# Shaping a minibinder against a Gordonvirus helix-turn-helix protein

The target was a helix-turn-helix DNA-binding domain protein from Gordonvirus, possibly one domain of a longer chain. Its binding site combined aromatic and aliphatic side chains on helices with histidines and arginines on nearby loops.

Target sequence: MGKSSPTKLQLKHIPNHKLLAIMHQFQEHSRNDTVHFSVLKLWLCPPIPEKLLLRKLQTLEDKRWIESYGPAGRLYRAVIR

Starting minibinder, 77 residues long: MSAAALRRLVDRVLRRHKRRMPPQVRRKVEDIEASARSAFREARRRLSGLSRAAIERKIRDFFLEYVRAQFPEELAQ

Modelled complex:
């Protein structure tokens, strides 16, 4: 098996648990324990396509790992550690 | 750019665009401003290599996208 170094985030992919961990990090520094899509976009896009980020967030919401709030549904709270 | 210079730039750009908001929105953006300050502070390394104008544009877009998402009816006027 070839050696591999820990790699940075892949251009097309972010694991669900890593996205969740990033959300928790930003929530800890927020006044309302939330993180907005704009924050995640600034941090992850690039290299992650914006549409992929939105799809991943929808997947986590469907799993009930995060909740969304606000008129446009762009304010999130990760509820699963 | 230094952390202090970035903080001053963020504050300046936020102040500029907040001033252009309707009064009912302007009084409600404190959390958005705090989010921007925190997000850009954390992202400083990722902003390395960008011109000041490019960073200003990112701050403006961050703020306007966030505000439009939170106050769509108030800003449709």
């Amino acid at each position: 098996m070839g050696k591999s170094s820990p790699t940075k985030l892949q251009l097309k992919h972010i694991p669900n648990h890593k996205l969740l961990a990033i959300m928790h990090q930003f929530q800890e520094h927020s006044r309302n324990d939330t993180v907005h899509f704009s924050v995640l976009k600034l941090w992850l896009c690039p290299p992650i396509p914006e549409k992929l980020l939105l799809r991943k967030l929808q997947t986590l919401e469907d799993k009930r790992w995060i909740e969304s709030y606000g008129p446009a549904g762009r304010l999130y709270r990760a509820v699963i550690r | 750019m230094s952390a202090a210079a970035l903080r001053r730039l963020v504050d300046r750009v936020l102040r500029r665009h907040k001033r252009r908001m309707p009064p009912q929105v302007r009084r409600k953006v404190e959390d958005i401003e705090a989010s921007a300050r925190s997000a850009f502070r954390e992202a400083r390394r990722r902003l390395s290599g960008l011109s000041r104008a490019a960073i200003e544009r990112k701050i403006r877009d961050f703020f306007l996208e966030y505000v439009r998402a939170q106050f769509p009816e108030e800003l449709a006027q």

At the start, the binder's helix 2 lay against target F26, V39, L42 and W43 and made a salt bridge to target R31. Helix 3 shared part of that surface and extended to target H36, K41 and R74. All structures and outcomes here were computed, and none was tested at the bench. Each round applied its swaps to the best design so far and was compared with it.

## The contacts around target H29, R31 and H36

Round 1 made the swaps A34R+S38Y in helix 2. Binder A34 had no steady partner, and S38 only grazed target H29. The pair was predicted to be helpful and was carried forward. The new Y38 rested against target F26 and H29 and hydrogen-bonded to H29, while R34 lay against target R31 despite their like charges. Elsewhere, binder R46 lost its hydrogen bond to the backbone of target P46. The tyrosine ring probably covered surface that serine could not reach, although neither swap was tested alone.

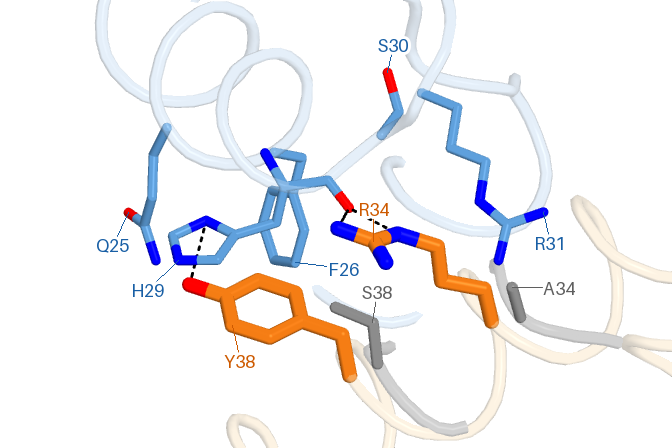
A34R+S38Y near target F26, H29 and R31, with old side chains in gray, new ones in orange and target residues in blue. In every panel, a dashed line is a polar contact in that particular model; some don't hold up in repeat predictions, and the text doesn't count them.

Round 2 tried Y38R, replacing the ring that met target F26 and H29. The variant scored far below the best design so far, and its position on the target could not be predicted reliably. Arginine is long and can donate hydrogen bonds, but its flexible, charged side chain may have been a poor substitute against aromatic partners.

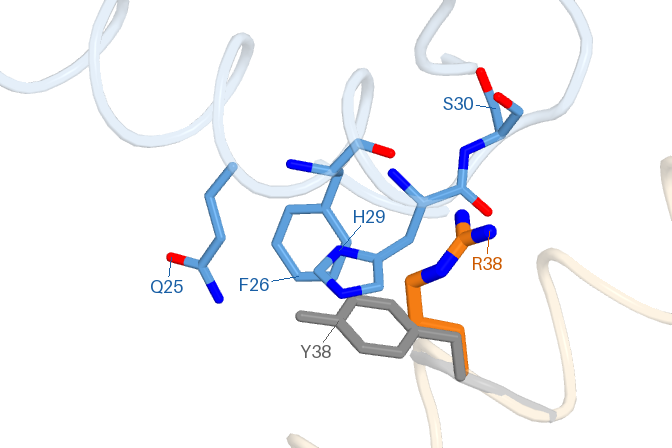
Y38R overlaid on the earlier design's pose, beside target F26 and H29.

In round 3, Y66L changed the helix 3 tyrosine that leaned on target H36. This was predicted to be very harmful, and no dependable model of the complex emerged. Leucine is hydrophobic but shorter and branched, which suggested that the position needed tyrosine's reach, flat face or hydroxyl.

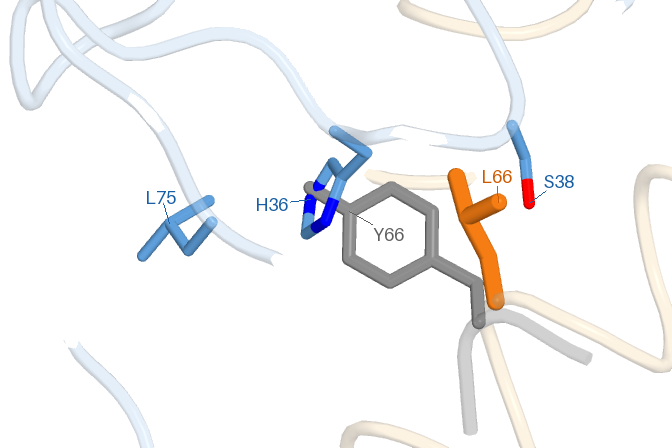
Y66L with target H36, S38 and L75.

Round 4 combined E30D+D31A. Binder E30 brushed target R31, and D31, which had formed the starting salt bridge, now only skimmed target R31 and N32. The pair was computed to be strongly unfavorable and left the binding arrangement uncertain. Such light contacts did not explain so large a loss, though removing an acid near both target R31 and binder R34 may have contributed.

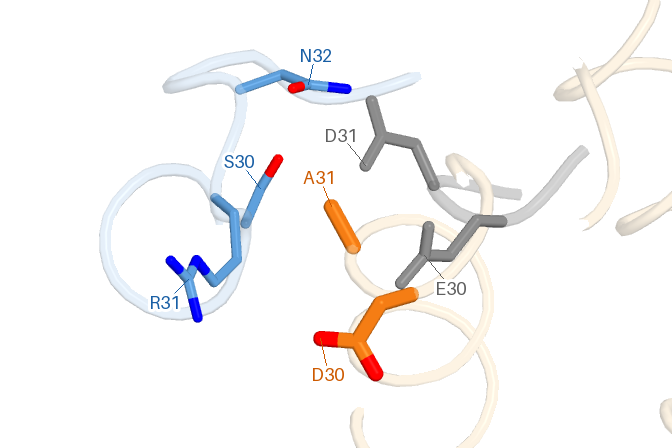
E30D+D31A next to target S30, R31 and N32.

## The patch at target L42 and W43, and its flanks

Round 5 introduced E42N+A43D, where binder E42 had rested on target W43 and A43 on target L42. The result was far inferior by the score, with no trustworthy placement of the binder. Pressing a charged aspartate against leucine would be expected to strip water from it without offering a polar partner, but the shorter side chain at 42 could also have mattered.

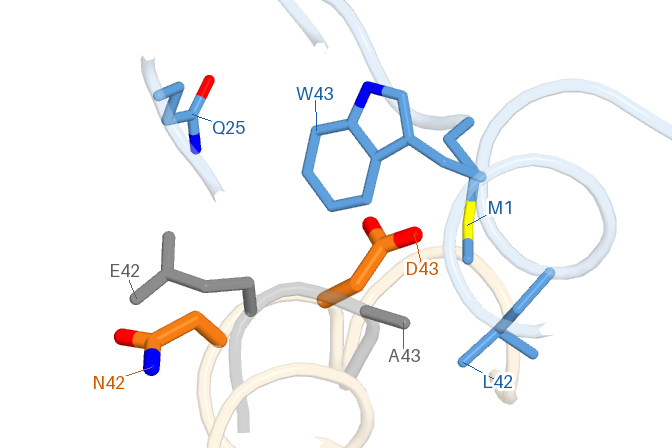
E42N+A43D laid onto the earlier design's pose, near target Q25, L42 and W43.

Round 6 tested R46V alone. Binder R46 lay along target W43 and hydrogen-bonded to that residue's backbone. The swap was predicted to be severely damaging, and the complex became poorly defined. Valine has neither the length nor the side-chain donors to reproduce those contacts, and it suits helices less well, so several effects may have added up.

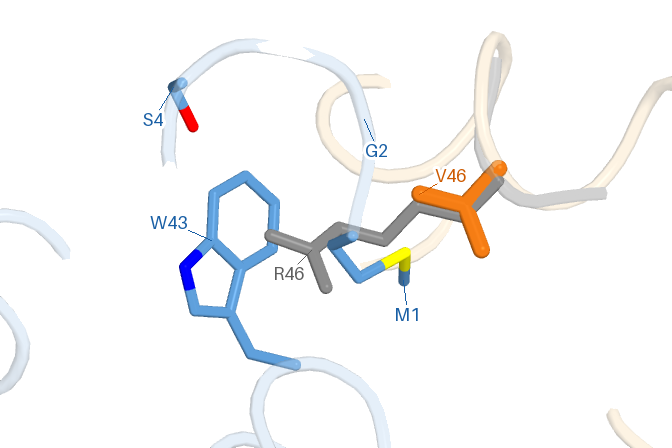
R46V superimposed on the earlier design's pose, with target M1, G2, S4 and W43.

Round 7 paired swaps on either helix, E30H+Y66H, altering the faint contact of binder E30 with target R31 and the packing of Y66 against target H36. It scored well below the best design so far and gave no reliable pose. Histidine's smaller, more polar ring may not have filled tyrosine's place, but its effect could not be separated from that of E30H.

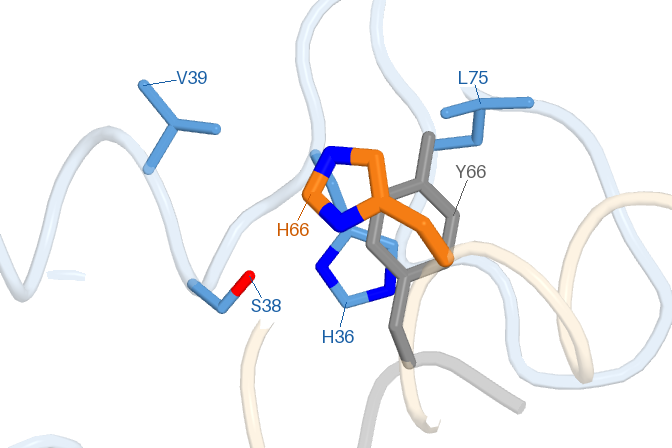
Y66H among target H36, S38, V39 and L75.

In round 8, S35A+R46F replaced a serine that grazed target V39 and the arginine lying on target W43. The combination was computed to be highly unfavorable, and its contacts could not be assigned. Phenylalanine can stack on tryptophan, but its ring cannot supply arginine's hydrogen bond to the backbone, a plausible source of the loss.

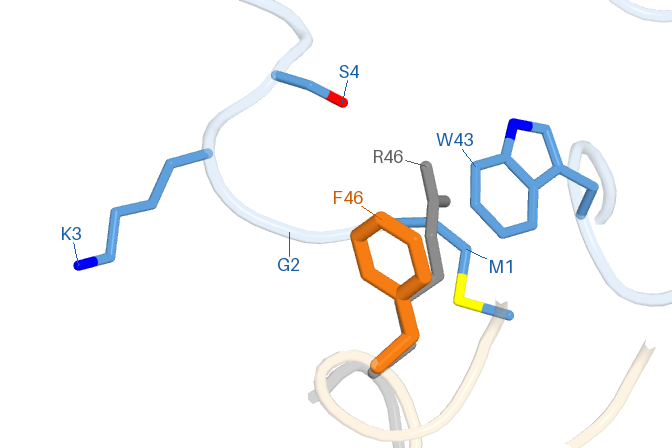
R46F placed on the earlier design's pose, near target W43 and M1 through S4.

Round 9 brought F40Y+R46I, at binder positions that touched target L42 and W43, respectively. These swaps were predicted to be very harmful, leaving the binder without a clear placement. Isoleucine probably shared valine's shortcomings at 46, so the round said little about adding a hydroxyl at 40.

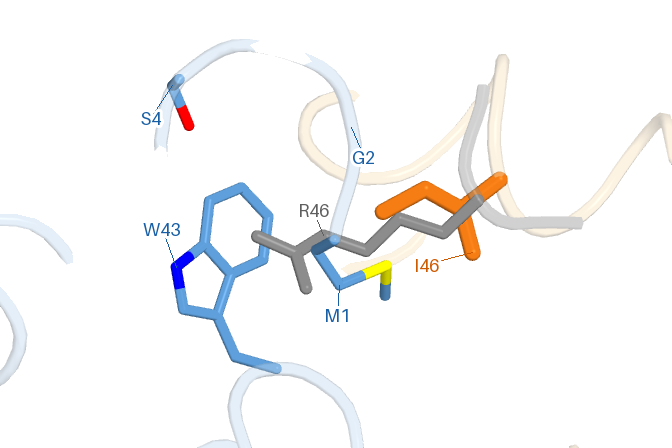
R46I overlaid on the earlier design's pose, beside target M1, G2, S4 and W43.

Round 10 used R46F+E65L, changing both the arginine on target W43 and the helix 3 glutamate that formed a salt bridge with target K41. By the score it was greatly inferior, and the modelled interface was unreliable. Leucine cannot pair with a lysine's charge, which may have compounded the removal of arginine.

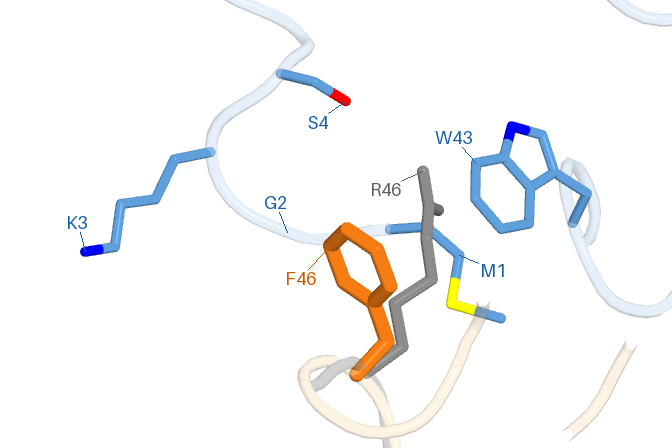
R46F shown on the earlier design's pose, with target M1 through S4 and W43.

Round 11 addressed the same contacts with target W43 and K41 through R46Y+E65D. The predicted damage was large, and no convincing complex resulted. Tyrosine offered a hydrogen-bond donor and aspartate kept the negative charge, but either may have held its polar group at an unsuitable distance.

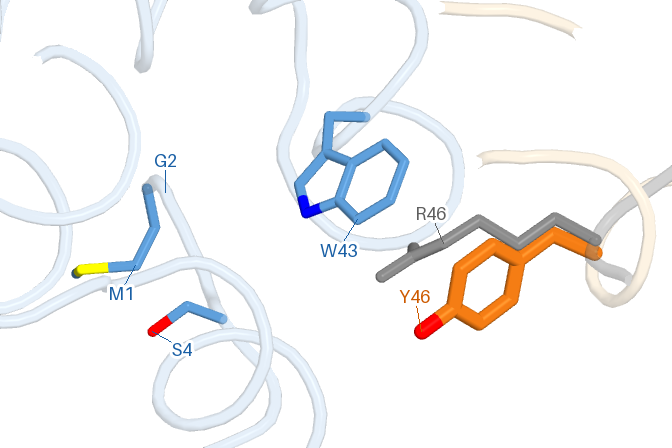
R46Y with target M1, G2, S4 and W43.

Round 12 joined D31S+R46Y, replacing the aspartate that skimmed target R31 and N32 along with the arginine bonded to target W43. This variant scored far below the best design so far, and its pose was doubtful. Losing R46 was the simplest explanation, although only R46V had tested that position in isolation.

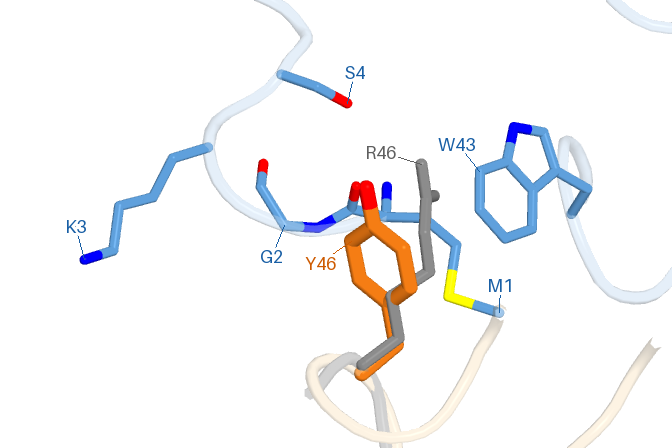
R46Y laid onto the earlier design's pose, near target W43 and M1 through S4.

## The aromatic surface at target F26

Round 13 made the swaps Y38F+R46Q. Binder Y38 had packed against target F26 and H29 with a hydrogen bond to H29, and R46 had engaged target W43. The pair was computed to be strongly unfavorable, with no dependable binding geometry. The missing hydroxyl or glutamine's shorter, neutral side chain could have been responsible, so whether phenylalanine alone would serve at 38 stayed open.

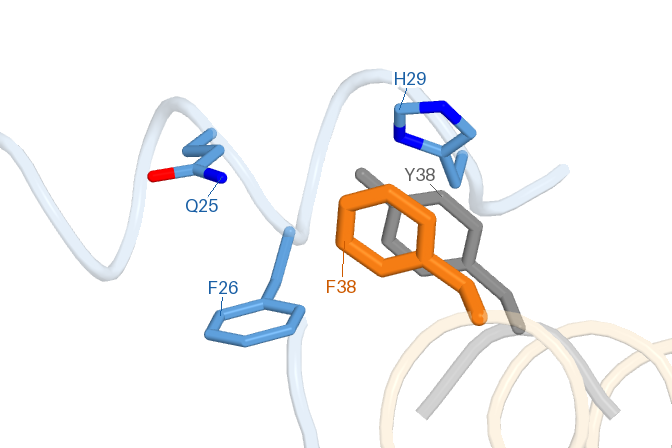
Y38F beside target Q25, F26 and H29.

In round 14, Y38E put an acid in place of the ring facing target F26 and H29. It was predicted to be severely damaging, and the binder could not be placed with assurance. Glutamate can accept a hydrogen bond from histidine, but it probably offered the neighbouring phenylalanine too little nonpolar surface.

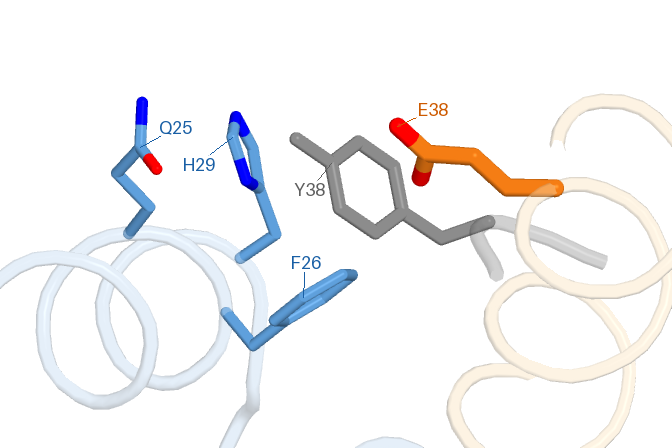
Y38E facing target Q25, F26 and H29.

Round 15 combined M21L+E42S. Binder M21 sat in a loop with no steady target contact, while E42 rested on target W43. The variant scored above the best design so far and replaced it. L21 likewise had no steady partner, S42 touched both target F26 and W43, and binder A69 lost its packing against target R74. A small, neutral residue may have fitted beside the aromatic rings more easily than glutamate, though an effect of M21L within the binder could not be excluded.

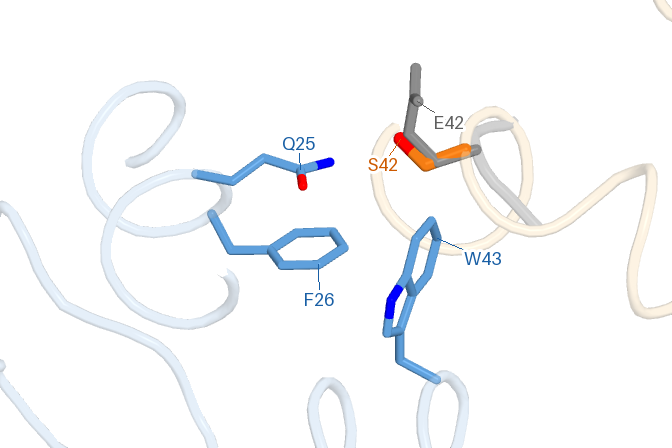
E42S with target Q25, F26 and W43.

Round 16 applied Y38R to this updated design, in which Y38 still lay against target F26 and H29. The swap was far inferior by the score and produced no credible pose. Its agreement with round 2 suggested that arginine suited this aromatic surface poorly whether binder position 42 held glutamate or serine.

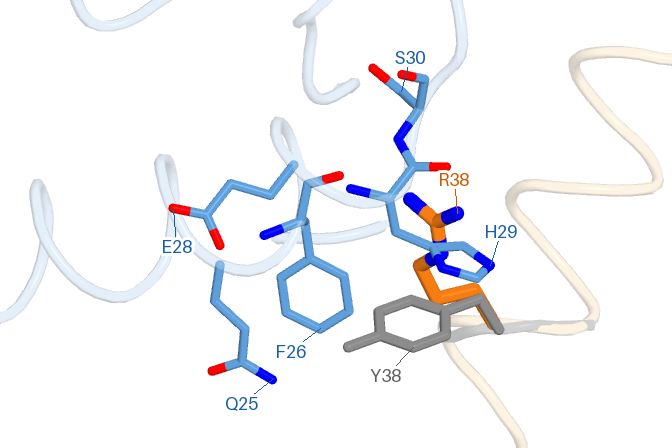
Y38R superimposed on the earlier design's pose, near target F26, E28 and H29.

## Target V39 and the loops facing helix 3

Round 17 tried A39E+Y66L. Binder A39 sat against target V39, and Y66 against target H36 and S38. Together the swaps were predicted to be very harmful, and the arrangement of the chains was uncertain. Y66L had already been costly alone, so a penalty for crowding a charged glutamate against valine was plausible but unproven.

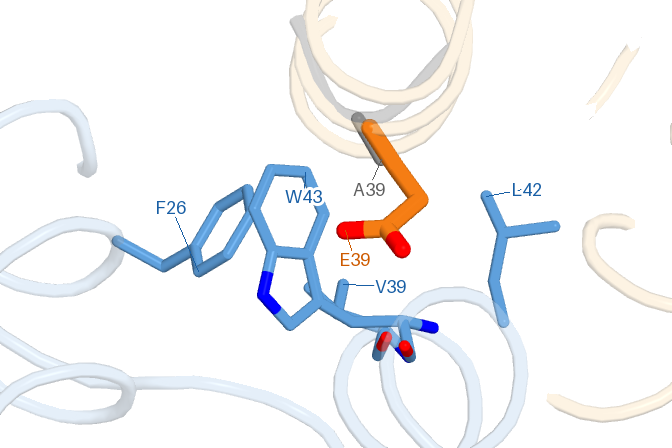
A39E overlaid on the earlier design's pose, among target F26, V39, L42 and W43.

Round 18 made the single swap A69D in helix 3, where alanine had only glancing contact with target H36, P71, A72 and R74. It was computed to be favorable and was kept. D69 formed a salt bridge with target R74, hydrogen-bonded to H36 and nestled against H36 and A72. Binder E65 gained its own salt bridge to R74, although it also approached the like charge of target E50, and binder Y66 gained contact with target L75. The short acid appeared to complement polar groups that alanine had left unpartnered.

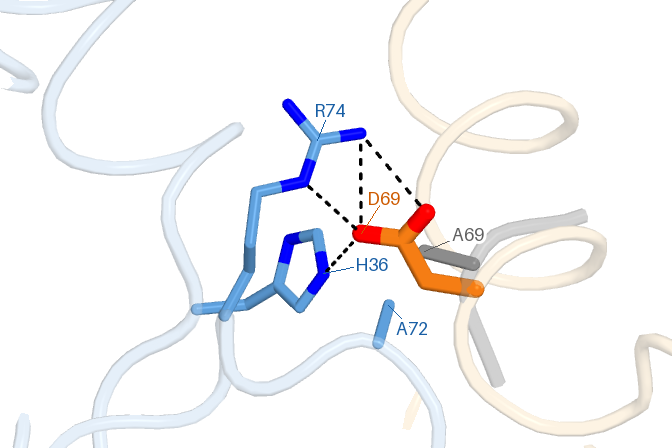
A69D with target H36, A72 and R74.

## What the target's surface asked of a binder

The best design overall carried M21L+A34R+S38Y+E42S+A69D. It scored far above the start, and its interface was predicted with confidence.

Final sequence: MSAAALRRLVDRVLRRHKRRLPPQVRRKVEDIERSARYAFRSARRRLSGLSRAAIERKIRDFFLEYVRDQFPEELAQ

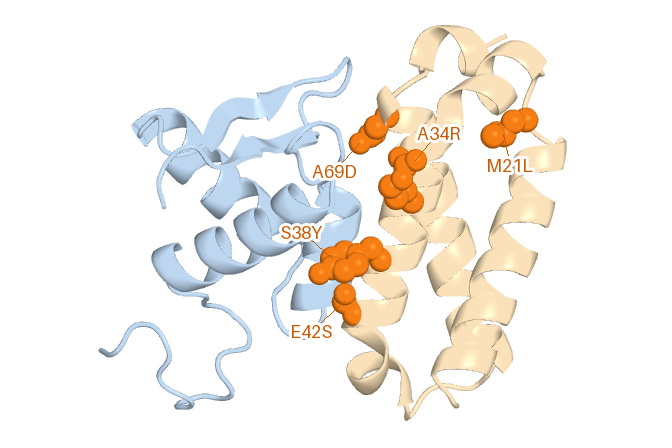
The whole final complex, with the target in pale blue, the binder in pale orange and side chains that differ from the start as orange spheres.

The predictions favored tyrosine at binder position 38 against target F26 and H29, arginine at 46 reaching target W43 and its backbone, and tyrosine at 66 against target H36 and L75. A single swap at each of these positions caused a large predicted loss. They also favored aspartate at 69 facing target H36 and R74, alongside the retained E65, which paired with target K41 and R74.

Between these positions, the best model used small binder residues, A39, S42 and A43, against the target's hydrophobic helical surface. Binder F40 covered target L42, F62 met target S38 and V39, and P72 met target P71. Support for these choices was weaker, because F62 and P72 were never varied and the others changed only in pairs.

The predictions argued against charged replacements for binder Y38, leucine at 66 and giving up R46. More tentatively, they discouraged acids at 39 and 43, histidine at 66, and disturbing E30 and D31 near target R31.